The target is an anti-sigma factor antagonist from Nonomuraea.

Target sequence: MNDSALIVGVSEEHGVLVVRLAGDLSWDNMTRWRSWLDTHLATDAKMPVLIDLSALAFLDSSGLASLITAHQRLQRAGVAMAFLHPGAPVTRWLRITGLEAHLPIFDTMDAAIPAVSSPPPPAWPRP

Starting nanobody, numbered sequentially along its chain: QVQLVESGGGSVQAGGSLRLSCAASGNTSSIYLIGWFRQGPGKEREGVASIYKDDGTAYYTDSVKGRFTISQDNAKNTIYLQMNSLKPEDTAMYFCAGTNLYILGGFIPEAMDYWGRGTQVTVSS

Structure prediction before any mutation:
Amino acid sequence: MNDSALIVGVSEEHGVLVVRLAGDLSWDNMTRWRSWLDTHLATDAKMPVLIDLSALAFLDSSGLASLITAHQRLQRAGVAMAFLHPGAPVTRWLRITGLEAHLPIFDTMDAAIPAVSSPPPPAWPRP
Amino acid sequence: QVQLVESGGGSVQAGGSLRLSCAASGNTSSIYLIGWFRQGPGKEREGVASIYKDDGTAYYTDSVKGRFTISQDNAKNTIYLQMNSLKPEDTAMYFCAGTNLYILGGFIPEAMDYWGRGTQVTVSS
Repeated sequence: MNDSALIVGVSEEHGVLVVRLAGDLSWDNMTRWRSWLDTHLATDAKMPVLIDLSALAFLDSSGLASLITAHQRLQRAGVAMAFLHPGAPVTRWLRITGLEAHLPIFDTMDAAIPAVSSPPPPAWPRP
Repeated sequence: QVQLVESGGGSVQAGGSLRLSCAASGNTSSIYLIGWFRQGPGKEREGVASIYKDDGTAYYTDSVKGRFTISQDNAKNTIYLQMNSLKPEDTAMYFCAGTNLYILGGFIPEAMDYWGRGTQVTVSS
């Protein structure tokens, strides 16, 4: 596998668009990844989105920023989005930086699906 | 179930051109990325060019940039590889491959779900 490659699998599960990431999400592929997000996670899509980070091998600050931006964009459009926990190396990085507090992250699909299938709560209390 | 059938291979002198075709049949709506790999004598299979079915974005390995062009005709479920300025090192069995994955950066043969049988391209000096 190319060290800088990002593999993106898309499926629908229980009315939720599941986007599974494997490999690296980093500055090396950020232009292609942001373009993919713009094309495939359009705000006029009506289905809730779940980003599965469990097979992700590497995540840097550019990759994390892209996930935060995508979540904010969809949240403003009323489209629910959540994330499944990455594997151990990425999880440790997120915890050390404290950046995981910006994302609705769940440990299991069983927890995530109900959370995104309900109407999304208001953003922050400042509309 | 997807079937991929390559055609257009053959022998050509260096500097010449060939156009490969890959006709897809079956459940082709499950293919998001389709492209060409090649395997030269004694070498591992390597990526050549790929195209995303939905937006037509194409990627090329460095050694073929400017010489090869991948394109698609969605009405015919067919992709093409136009190969110009051919060199002896382009000699290989060329395979069409497809997947329901998006691969951002590089070529990953192990991620392909469907493979054609291949078509031989031979470039003589």

All structures and binding effects here are computed estimates that only experiments could confirm.

## Trial 1: Gly105

Does asparagine in place of Gly105, in the binder's CDR3 loop, leave it binding the target better or worse than the starting design?

Prediction: Far worse. Gly105 only grazes target Ala5 and Arg32, and with asparagine the binder cannot be placed reliably on the target. The loop may need glycine's small size or backbone freedom. The starting design remains the template, the best design so far, on which the next trial builds.

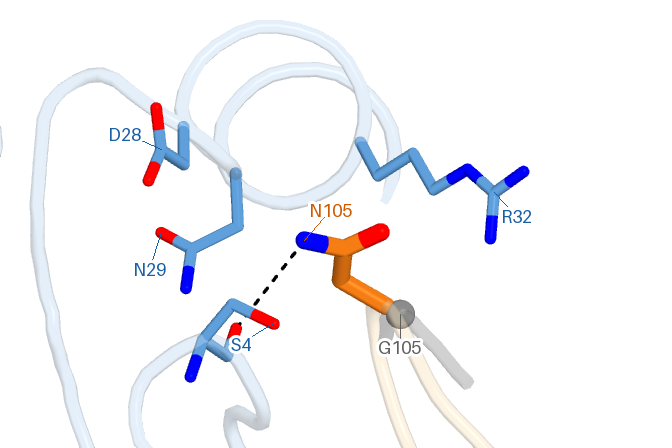
Asparagine (orange) in place of Gly105 (gray), with target Ser4, Asp28, Asn29 and Arg32 (blue). These views use one predicted model apiece and draw its polar contacts as dashes; the text goes by what most predictions agree on, which may be fewer bonds.

## Trial 2: Leu104

How does a binder with isoleucine in place of Leu104, in CDR3, fare against the template?

Prediction: It fares better and becomes the template. Both residues form a backbone-to-backbone hydrogen bond with target Leu6 and nestle against Leu6, Arg32, Trp33 and Trp36. Isoleucine gives up leucine's packing against target Val8, so the contacts alone do not explain the gain. Its branching near the backbone may suit the strand-like pairing.

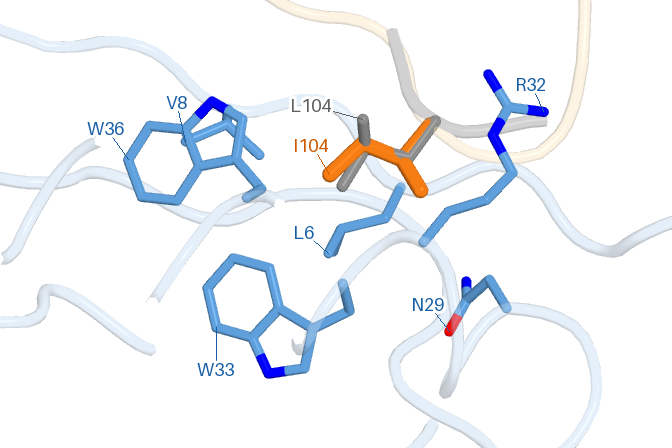
Isoleucine in place of Leu104, with target Leu6, Val8, Arg32, Trp33 and Trp36.

## Trial 3: Leu101

Is a binder with glutamate in place of Leu101, in CDR3, worse at binding than the template?

Prediction: Yes, far worse. Glutamate lies against target Ile7 as leucine does, but its charge probably suits that hydrophobic neighbor poorly. Elsewhere, binder Asp54 and Asp55 gain salt bridges to target Arg32, and binder Tyr52 replaces Tyr59 against that arginine. Asp54 also loses its hydrogen bond to target His40. New salt bridges do not guarantee a better design.

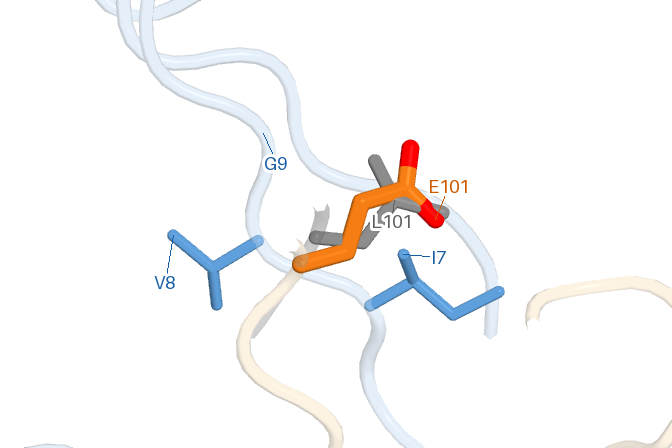
Glutamate in place of Leu101, with target Ile7, Val8 and Gly9.

## Trial 4: Gly105

With Ile104 now carried forward, does a variant with asparagine in place of Gly105 bind the target better or worse than the template?

Prediction: Far worse. Glycine only brushes target Ser4, Ala5 and Arg32, whereas asparagine hydrogen-bonds to the backbone of target Asp28 and rests against Asn29. Meanwhile, binder Asp54, Tyr59 and Ile104 lose their respective contacts with target His40, Arg32 and Trp36. Accommodating the side chain appears to disturb the wider interface.

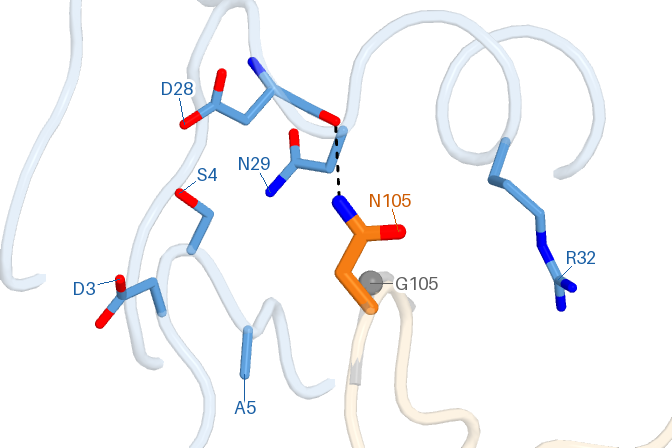
Asparagine in place of Gly105, with target Ser4, Ala5, Asp28, Asn29 and Arg32.

## Trial 5: Tyr52 and Ile108

How does the binder fare with leucine in place of Tyr52, in CDR2, and valine in place of Ile108, in CDR3?

Prediction: It fares better, and both mutations join Ile104 in the template. Residue 52 makes only glancing contact with target Trp36 before and after. Valine keeps isoleucine's packing against target Ile7 but not against Ala5. These contacts offer no clear explanation, and neither mutation can be credited alone.

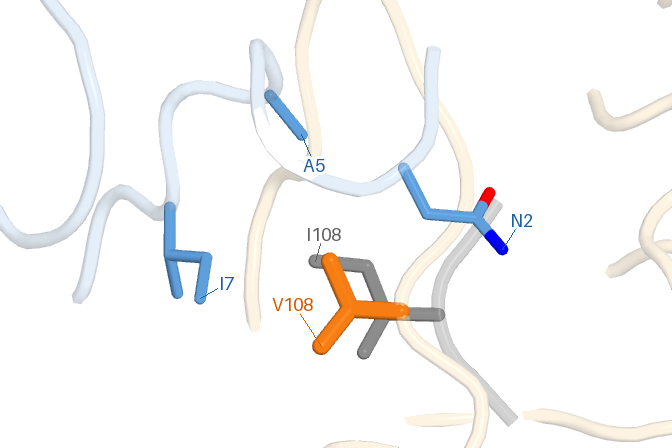
Valine in place of Ile108, with target Asn2, Ala5 and Ile7.

## Trial 6: Asp54 and Gly56

Is a binder with glutamate in place of Asp54 and serine in place of Gly56, both in CDR2, worse than the template?

Prediction: Yes, worse. Glutamate preserves the hydrogen bond to target His40, and neither glycine nor serine at 56 has a lasting target contact. This trial cannot separate their effects.

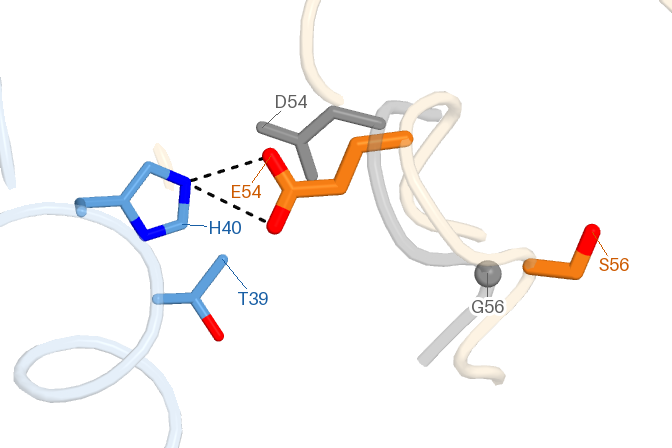
Glutamate in place of Asp54 and serine in place of Gly56, with target Thr39 and His40.

## Trial 7: Asp54

Does glutamate in place of Asp54, on its own, leave the binder better or worse than the template?

Prediction: Worse. The charge is unchanged and the hydrogen bond to target His40 persists. Glutamate is longer by a methylene group, so it may make that bond with poorer geometry or a greater loss of flexibility.

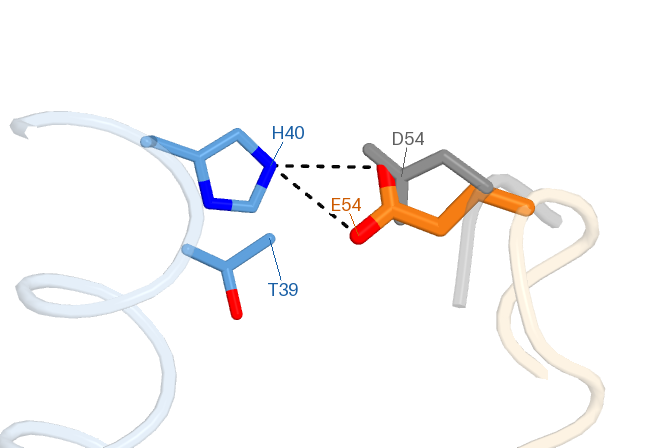
Glutamate in place of Asp54, with target Thr39 and His40.

## Trial 8: Asp54 and Asn100

How does a binder with glutamate in place of Asp54 and serine in place of Asn100, in CDR3, compare with the template?

Prediction: It fares worse. Residue 54 still hydrogen-bonds to target His40, while residue 100 has no persistent target contact in either form. Since Glu54 alone gives a similar result, serine shows no sign of compensating.

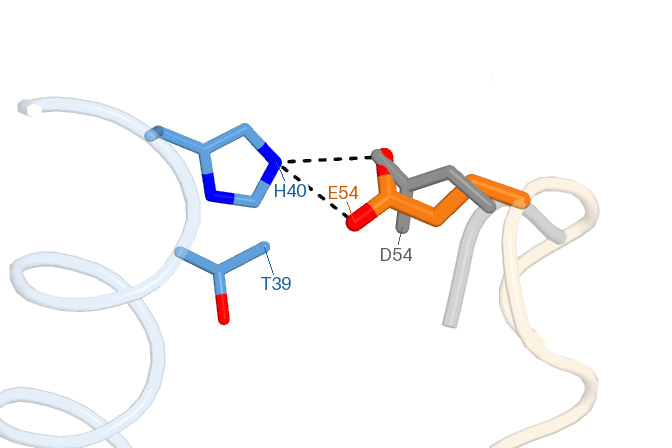
Glutamate in place of Asp54, with target Thr39 and His40.

## Trial 9: Asp54 and Leu101

Is a binder with glutamate in place of both Asp54 and Leu101 worse than the template?

Prediction: Yes, far worse. Residue 54 goes from hydrogen-bonding with target His40 to merely brushing it. Residue 101 stays against target Ile7, and binder Tyr102 gains packing against target Val8. The lost bond and the charge beside Ile7 plausibly compound each other.

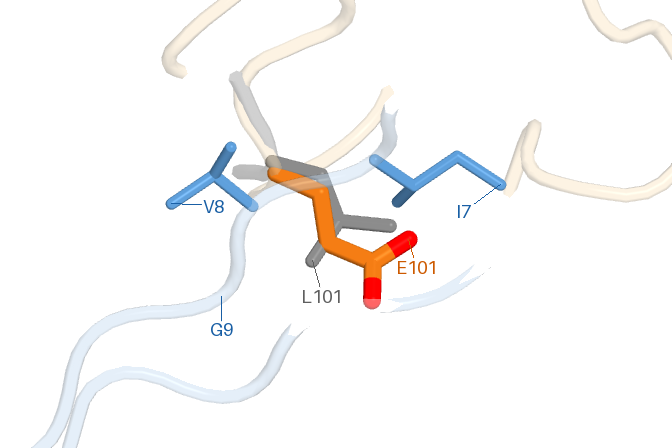
Glutamate in place of Leu101, with target Ile7, Val8 and Gly9.

## Trial 10: Leu101 and Asp113

Does glutamate in place of both Leu101 and Asp113, in CDR3, leave the nanobody binding the target better or worse than the template?

Prediction: Worse. Neither acidic residue at 113 engages the target consistently. Residue 101 still meets target Ile7, now with a charged side chain, which makes it the likelier cause.

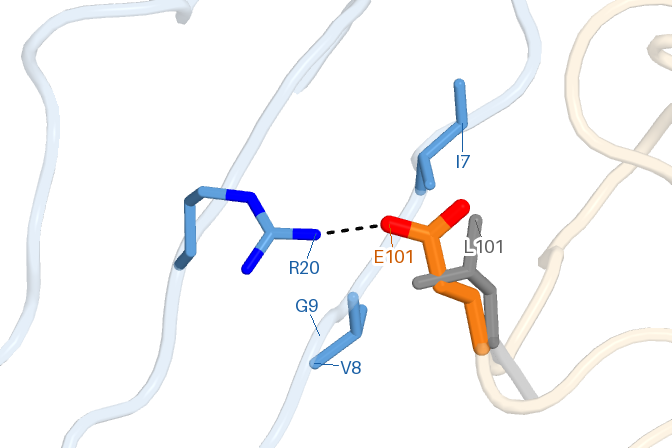
Glutamate in place of Leu101, with target Ile7, Val8, Gly9 and Arg20.

## Trial 11: Leu52

How does a binder with lysine in place of Leu52 fare against the template?

Prediction: It fares far worse. Leucine skims target Trp36, and lysine skims both Trp36 and His40. Such light contacts do not explain so large a drop, though a positive charge may be poorly accommodated beside these rings.

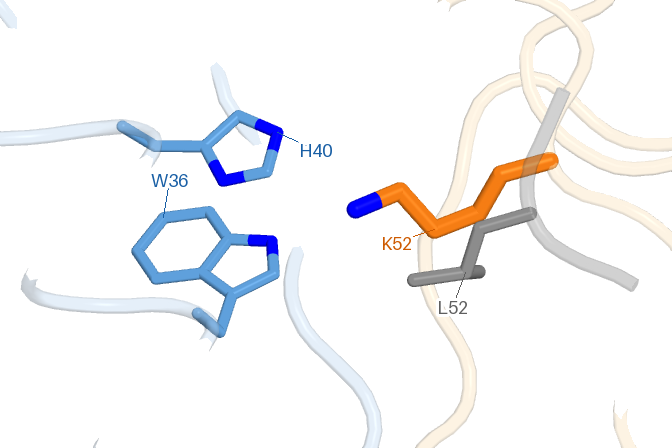
Lysine in place of Leu52, with target Trp36 and His40.

## Trial 12: Asp54 and Phe107

Is a binder with glutamate in place of Asp54 and valine in place of Phe107, in CDR3, worse than the template?

Prediction: Yes, worse. The hydrogen bond to target His40 survives, but valine lacks phenylalanine's faint contact with target Asn2. Binder Tyr59 also loses its packing against target Arg32, as does binder Val108 against target Ile7. Glu54 is unfavorable alone, so valine's share is uncertain.

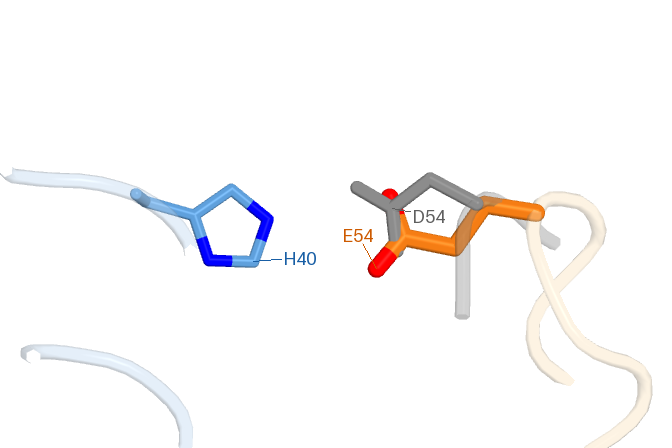
Glutamate in place of Asp54, with target His40.

## Trial 13: Ala58 and Tyr102

With tryptophan in place of Ala58, in CDR2, and glutamine in place of Tyr102, in CDR3, does the nanobody bind the target better or worse than the template?

Prediction: Far worse. In the template, Ala58 grazes target Arg32, while Tyr102 pairs its backbone with target Val8 and lies against Val10, Trp36 and His40. The variant has no dependable bound arrangement. Losing the aromatic ring at 102, adding bulk at 58, or both could be responsible.

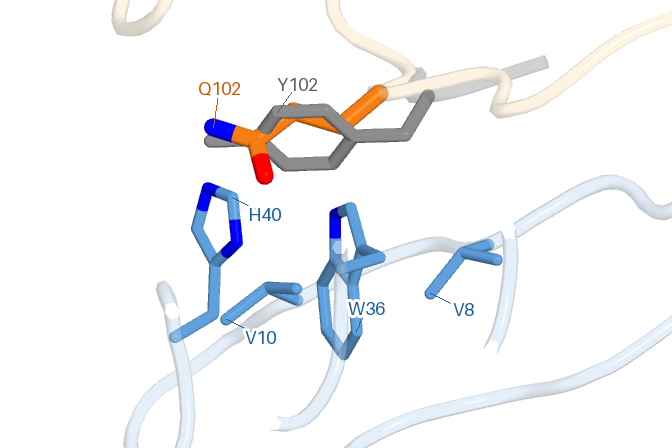
Glutamine in place of Tyr102, overlaid on the template's pose, with target Val8, Val10, Trp36 and His40.

## Trial 14: Leu101

How does glutamate in place of Leu101 fare alone, now that the template carries Leu52 and Val108?

Prediction: It fares worse. Both side chains rest against target Ile7. The penalty is smaller than in trial 3, but its recurrence supports the inference that this spot prefers a nonpolar partner.

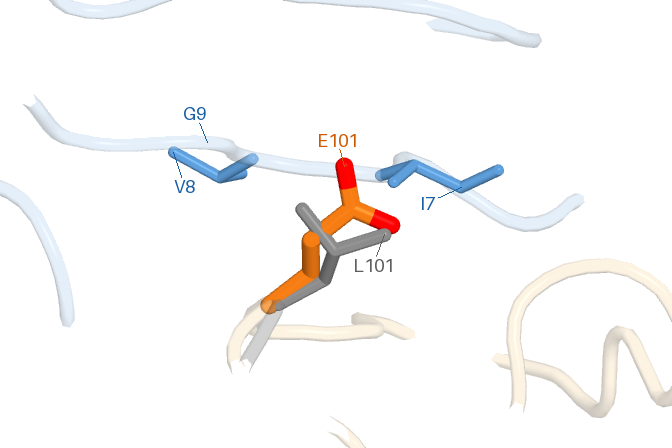
Glutamate in place of Leu101, with target Ile7, Val8 and Gly9.

## Trial 15: Tyr102

Is a binder with methionine in place of Tyr102 worse at binding than the template?

Prediction: Yes, far worse. Methionine keeps the backbone hydrogen bond to target Val8 and packs against Val8 and Trp36, but no longer against Val10 or His40. Binder Asp54, Tyr59 and Ile104 lose their respective contacts with target His40, Arg32 and Trp33.

In exchange, target Arg32 gains packing from binder Leu52 and a salt bridge from binder Asp55, while binder Ile104 meets target Asn29. A flexible chain apparently cannot hold the interface in position as tyrosine's broad ring does.

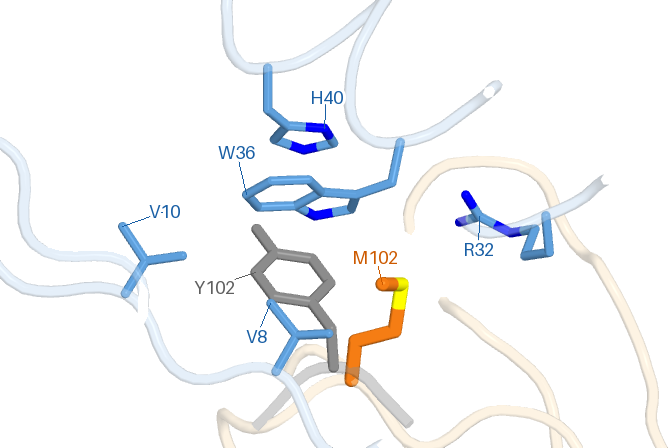
Methionine in place of Tyr102, with target Val8, Val10, Arg32, Trp36 and His40.

## Trial 16: Ile104

Does threonine in place of Ile104 leave the binder better or worse than the template?

Prediction: Far worse. Isoleucine pairs its backbone with target Leu6 and sits among Leu6, Arg32, Trp33 and Trp36, whereas threonine yields no convincing complex. Threonine also branches near the backbone but is smaller and polar, suggesting that this site needs hydrophobic bulk.

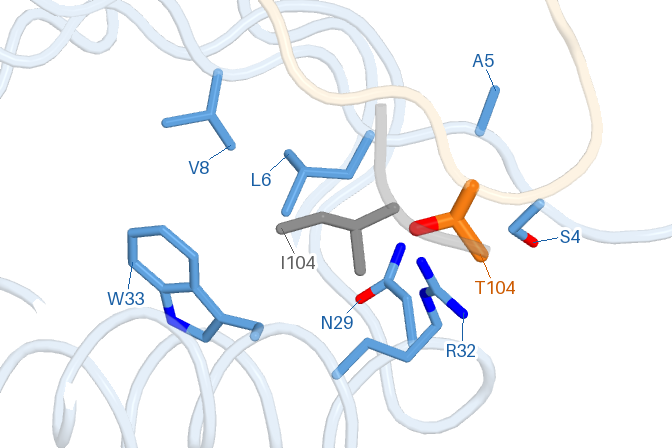
Threonine in place of Ile104, with target Leu6, Val8, Asn29, Arg32 and Trp33.

## What the predictions favor

The best design is the template from trial 5, with leucine in place of Tyr52, isoleucine in place of Leu104 and valine in place of Ile108. It is predicted to bind far better than the starting design, and its interface is modelled with confidence.

Final sequence: QVQLVESGGGSVQAGGSLRLSCAASGNTSSIYLIGWFRQGPGKEREGVASILKDDGTAYYTDSVKGRFTISQDNAKNTIYLQMNSLKPEDTAMYFCAGTNLYIIGGFVPEAMDYWGRGTQVTVSS

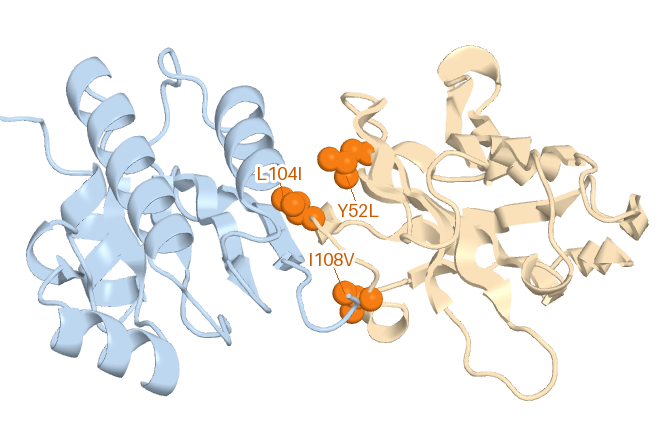
The final complex, with the target pale blue, the binder pale orange and side chains that differ from the start as orange spheres.

The predictions favor a CDR3 whose backbone pairs with the target strand at Leu6 and Val8 while its side chains reach the neighboring helix. Binder position 102 does best with tyrosine's ring against target Val10, Trp36 and His40. Position 104 favors hydrophobic bulk, isoleucine over leucine, against target Leu6, Arg32, Trp33 and Trp36.

Around this core, the binder's nonpolar Leu101 and Val108 cover target Ile7. From CDR2, the short Asp54 hydrogen-bonds to target His40, and Tyr59 rests against target Arg32. Leu52 and Val108 are supported as an improvement only as a pair.

The changes to avoid in the binder are glutamate at 54 or 101, lysine at 52, loss of the ring at 102, polar threonine at 104 and asparagine in place of Gly105. Keeping the snug, largely nonpolar core is favored over gaining salt bridges or hydrogen bonds at its expense.